# Side-chain swaps in a nanobody against a YbjN domain-containing protein

Target, a YbjN domain-containing protein from Gemmatimonadota (possibly a single domain of it): MATREDIESFLLRVEQSVEEVEPGMWVLGADSGRLVIHYSAPHLLLRVKVLDVPKEDDRCIGLFRRLLELNAEDLVHGAYAIEEGDIILTDTLELENLDFSEFQATIDSIQLAIASHFETLAAYREC

Starting nanobody binder, numbered sequentially along the chain: EVQLLESGGGEVQPGGSLRLSCAASGFKLRYFTLSWYRQAPGKQREWVSTIGEDDKQYYAESVKGRFTISRDNAKNTLYLQMSSLRAEDTAVYYCAKNSVFNGGAVNDPESVQYWGQGTLVTVKP

All structures and binding effects were computed, and none was measured.

## 1. Mutant N102L

With binder swap N102L, the predicted complex seemed far more loosely bound. N102, in CDR3, had only grazed target D86, yet the mutant could not be placed reliably on the target. So slight a contact did not explain the loss, and the starting sequence remained the working design.

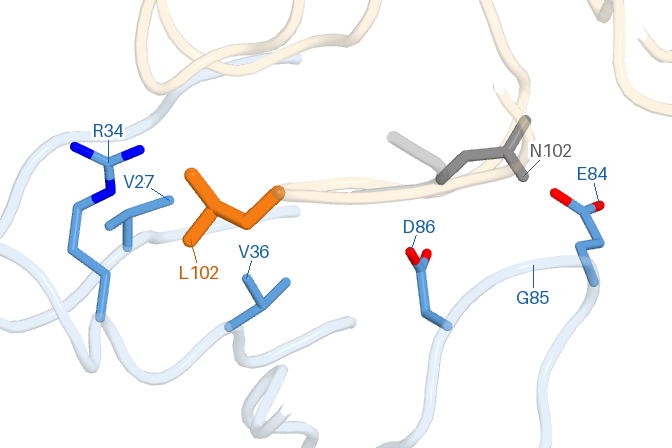
N102L overlaid on the earlier pose, with the old side chain gray, the new one orange and target residues, including E84, G85 and D86, blue. In every panel, a dashed line is a polar contact in that particular model; the discussion ignores those that don't recur across predictions.

## 2. Mutant Y31E

The predicted effect of Y31E was to weaken binding greatly. In CDR1, Y31 had hydrogen-bonded to target E19 and rested against E19, V21, V27 and R34. The mutant had no dependable pose, probably because glutamate removed the ring's packing surface and put a negative charge beside target E19.

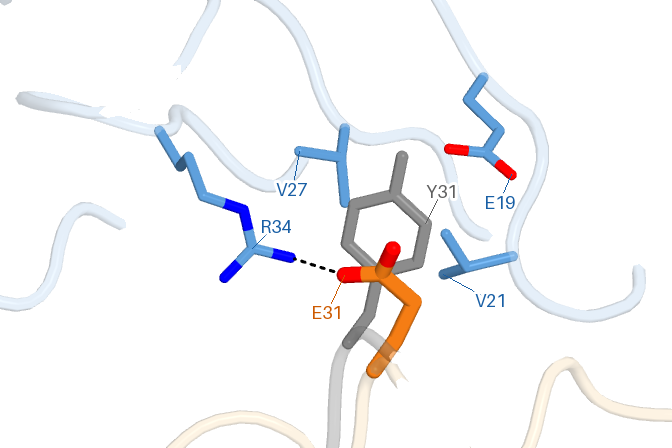
Y31E with target E19, V21, V27 and R34.

## 3. Mutant K28Y+F101Y

Computed binding after K28Y+F101Y was much weaker. K28 in CDR1 had formed a salt bridge with target E19 and a backbone hydrogen bond with V21, while F101 in CDR3 had lain against target V36 and R47. No reliable complex emerged, and the effects of the two swaps could not be separated.

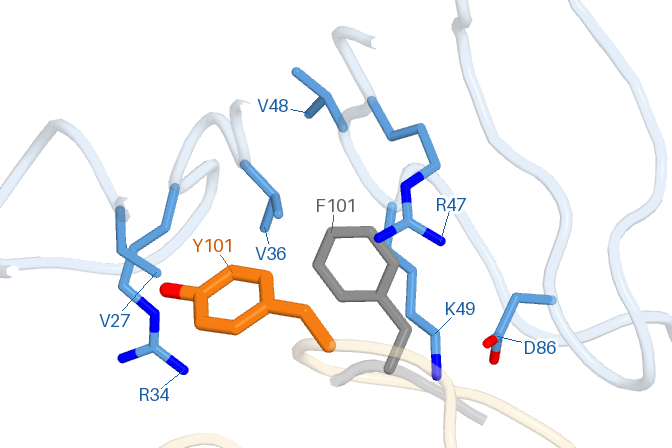
F101Y overlaid on the earlier pose, near target V36, R47, K49 and D86.

## 4. Mutant N102G+G103S

The sequence containing N102G+G103S was predicted to bind more tightly and became the working design. Both CDR3 positions kept their light contact with target D86, and position 103 now brushed target D52 as well as K49. Binder E53 lost its salt bridge to target R34. These contacts did not explain the gain, although shifting the flexible glycine may have eased the loop's fit.

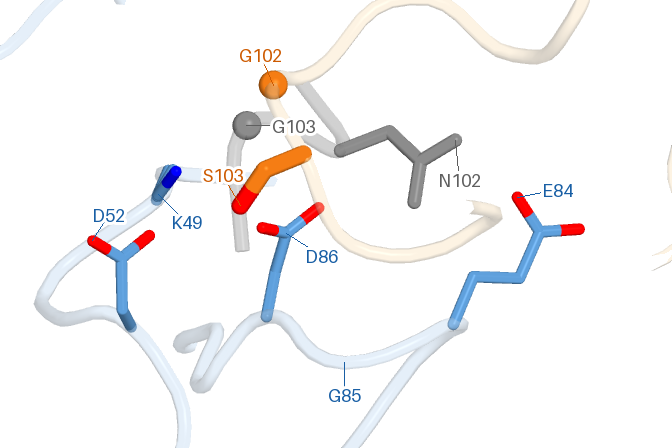
N102G+G103S with target K49, D52, E84, G85 and D86.

## 5. Mutant K97N+S99Y

With K97N+S99Y, the modelled complex appeared far looser. In CDR3, K97 had paired with target E22, whereas S99 had made no lasting contact. The mutant lacked a credible pose, which could reflect the lost charge pair, the bulk of tyrosine or both.

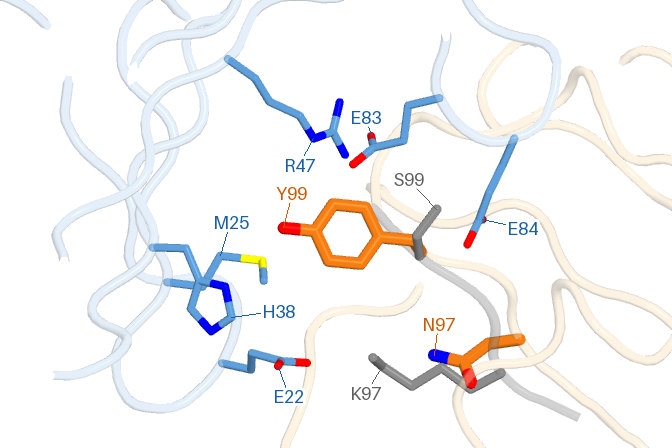
K97N+S99Y with target E22, M25, H38, R47, E83 and E84.

## 6. Mutant K28L

K28L left predicted binding about as it was, and the working design was unchanged. Leucine gave up the salt bridge to target E19 but preserved the packing against E19 and V21 and the backbone hydrogen bond to V21. Positive charge therefore seemed dispensable at this CDR1 position.

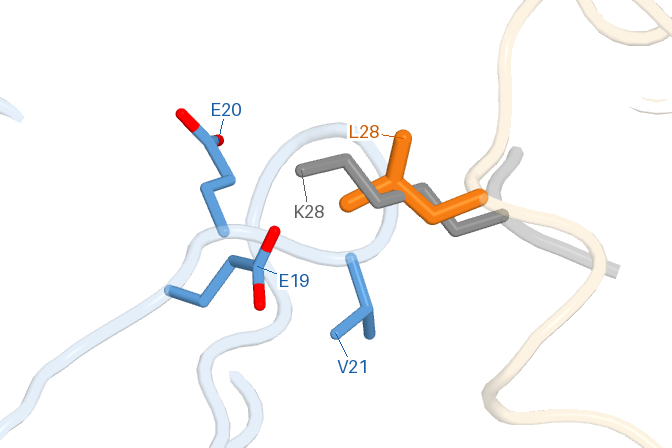
K28L with target E19, E20 and V21.

## 7. Mutant S111R

Binding after S111R was computed to be about the same, and the swap was set aside. Serine at this CDR3 position had skimmed target E84, while arginine lay against it and formed a salt bridge. Binder S103 also gained a hydrogen bond to target D86. The cost of stripping water from these polar groups may have offset the new interactions.

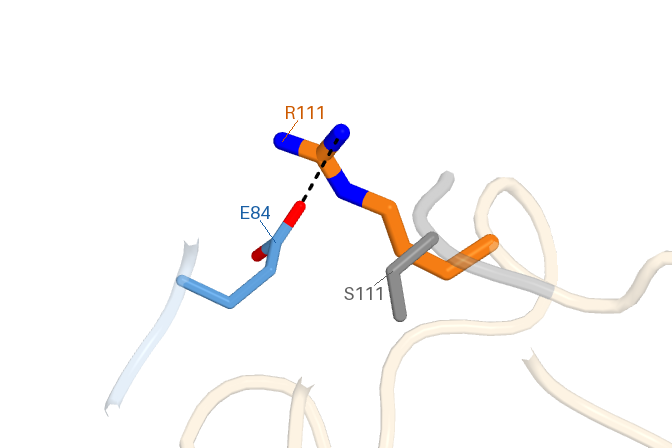
S111R with target E84.

## 8. Mutant K56Q

The sequence containing K56Q bound with essentially unchanged tightness in the model and was not carried forward. Neither lysine nor glutamine at this CDR2 position touched the target consistently.

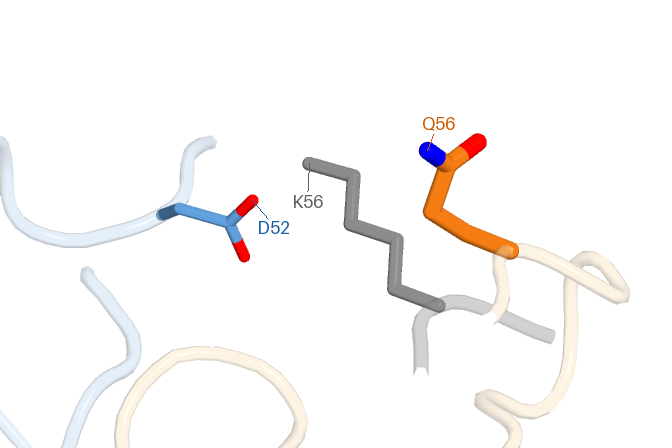
K56Q with target D52.

## 9. Mutant Y31N+S99L+A105K

With Y31N+S99L+A105K, the complex was predicted to be much more loosely bound. Binder Y31 had covered the target patch around V21 and V27, A105 in CDR3 had met target E84 through packing and a backbone hydrogen bond, and S99 had lacked a steady partner. No trustworthy pose was found. Loss of the Y31 ring was a plausible cause, as in mutant 2, but was not isolated here.

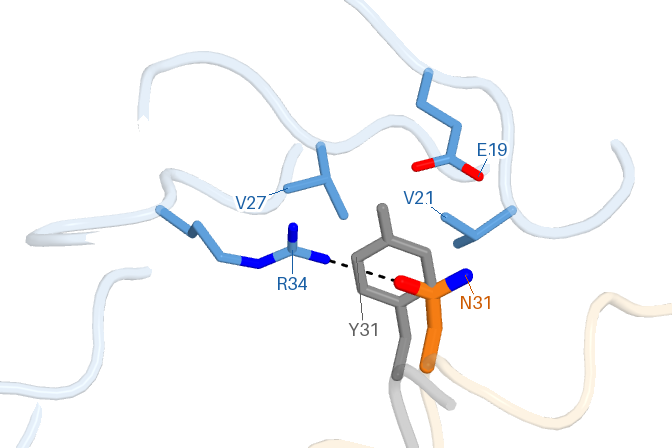
Y31N with target E19, V21, V27 and R34.

## 10. Mutant V100I

The computed effect of V100I was to strengthen binding, and the swap joined the working design. Both side chains at this CDR3 position sat against target M25 and V36. With the partners unchanged, isoleucine's extra carbon probably filled this hydrophobic patch on the target's strands more completely.

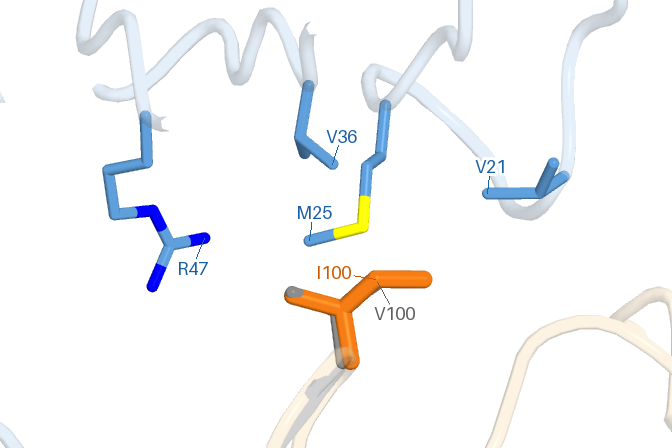
V100I with target V21, M25, V36 and R47.

## 11. Mutant K28L+T33Y+S111R

Predicted binding after K28L+T33Y+S111R was stronger, and all three swaps entered the working design. As before, L28 kept its hold on target E19 and V21 without the salt bridge, and R111 paired with target E84. In CDR1, Y33 lightly touched target K49 and D86, where threonine had made no steady contact.

Elsewhere, binder E53 gained packing and a salt bridge with target K49, and binder S103 traded a hydrogen bond to target K49 for one to D52. Binder F101 lost its contact with target V48, and binder G104 its backbone hydrogen bond to target D86. K28L and S111R had each been neutral before V100I was added, which hinted at a role for T33Y, but the gain could also have required the combination.

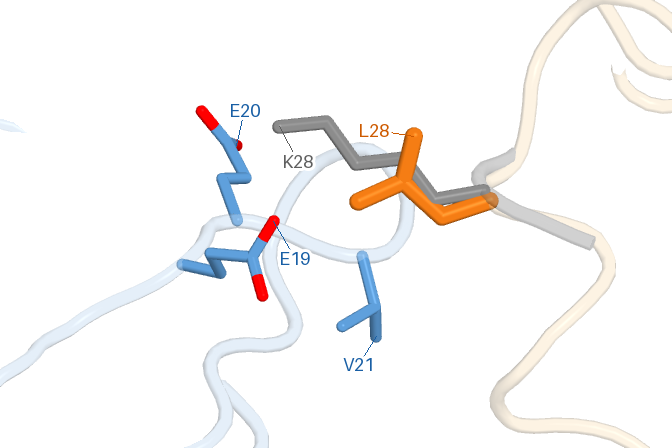
K28L with target E19, E20 and V21.

## 12. Mutant S103M

The sequence containing S103M was predicted to bind more loosely. In the working design, S103 had hydrogen-bonded to target D52 and D86 and to the backbones of E84 and G85. Methionine leaned on D52 and G85 but retained only a backbone hydrogen bond to D86, suggesting that a small hydroxyl suited this acidic region better. Binder E53 also switched from target K49 to R34, and binder F32 lost contact with target M25.

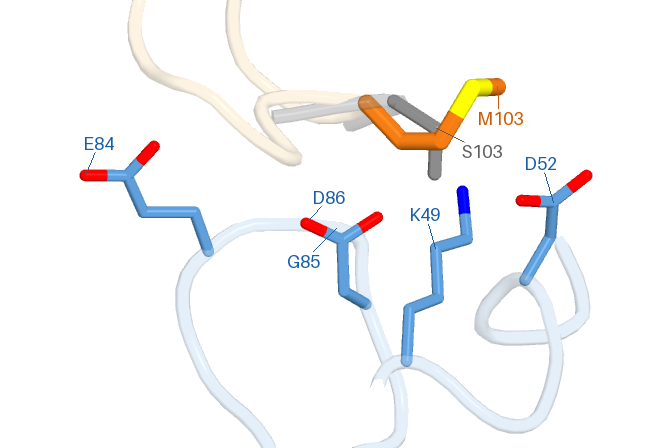
S103M with target K49, D52, E84, G85 and D86.

## 13. Mutant Y33L+S99A+S103P

With Y33L+S99A+S103P, the computed complex seemed far more loosely bound. L33 lost tyrosine's light contacts, and position 99 still had no regular partner. P103 merely brushed target E84, G85 and D86, consistent with proline lacking both a hydroxyl and a backbone NH. Binder E53 disengaged from target K49, and binder G102 lost its backbone hydrogen bond to target D86. The missing hydrogen bonds probably contributed, though no swap was tested alone.

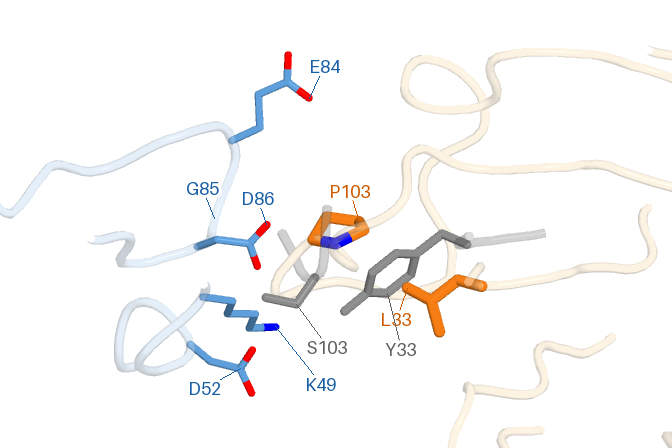
Y33L+S103P with target K49, D52, E84, G85 and D86.

## 14. Mutant E53T+I100Y+F101M

E53T+I100Y+F101M weakened modelled binding greatly. T53 in CDR2 lost the salt bridge to target K49. Y100 lay against target E83 and E84, leaving M25 and V36 to binder M101, which lacked phenylalanine's contacts with target R47, K49, D86 and I88. Binder G102 and S103 also lost hydrogen bonds. CDR3 thus appeared to have slipped out of position, although no single swap could be blamed.

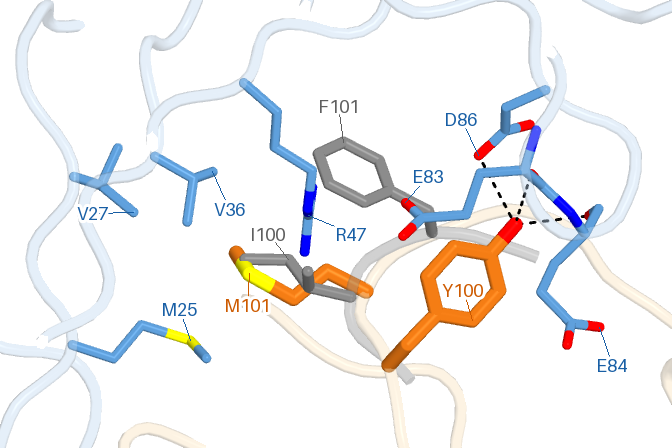
I100Y+F101M with target M25, V36, R47, E83 and E84.

## 15. Mutant F32Y+F101K+R111N

Binding after F32Y+F101K+R111N was predicted to be far weaker. F32 in CDR1 had nestled against target V21, E22 and M25, binder F101 had spanned its broad patch, and binder R111 had paired with target E84. The mutant could not be positioned with confidence. Placing lysine near the target's positive R47 and K49 was one possible cause among the three swaps.

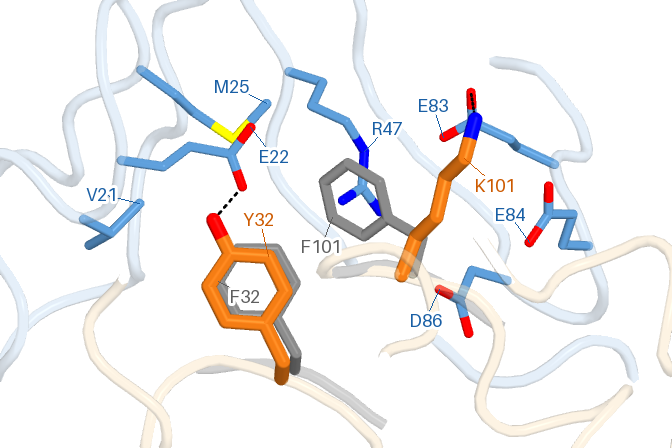
F32Y+F101K with target V21, E22, M25, R47 and D86.

## Final design and target preferences

The best design was mutant 11, which carried K28L+T33Y+V100I+N102G+G103S+S111R. It was predicted to bind far more tightly than the starting nanobody, through a confidently modelled interface.

Final sequence: EVQLLESGGGEVQPGGSLRLSCAASGFLLRYFYLSWYRQAPGKQREWVSTIGEDDKQYYAESVKGRFTISRDNAKNTLYLQMSSLRAEDTAVYYCAKNSIFGSGAVNDPERVQYWGQGTLVTVKP

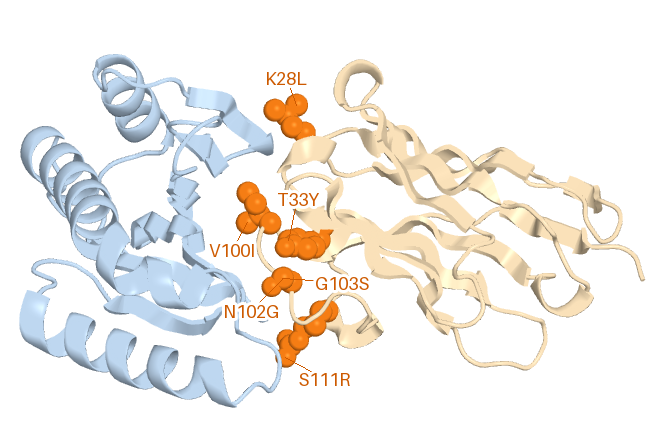
The final complex, with the target pale blue, the binder pale orange and side chains that differ from the start as orange spheres.

The predictions favored aromatic and aliphatic side chains over the target's strands. In CDR1, these were Y31 against target E19, V21, V27 and R34, and F32 against V21, E22 and M25. In CDR3, isoleucine was preferred to valine at position 100, over target M25 and V36, while F101 covered target V36, R47, K49, D86 and I88. Position 28 accepted lysine or leucine, and position 56 lysine or glutamine.

Beside target D52 and the E84–D86 segment, the models favored small, hydrogen-bonding binder residues: G102, S103 and G104. Binder R30, E53, K97 and R111 formed salt bridges with target E19, K49, E22 and E84, respectively, although adding R111 alone brought no predicted gain.

The predictions argued against glutamate at binder position 31, leucine at 102 and methionine at 103. Replacing F32, E53, K97 or F101 also accompanied large predicted losses, but only alongside other swaps, so the individual importance of these residues remained an inference.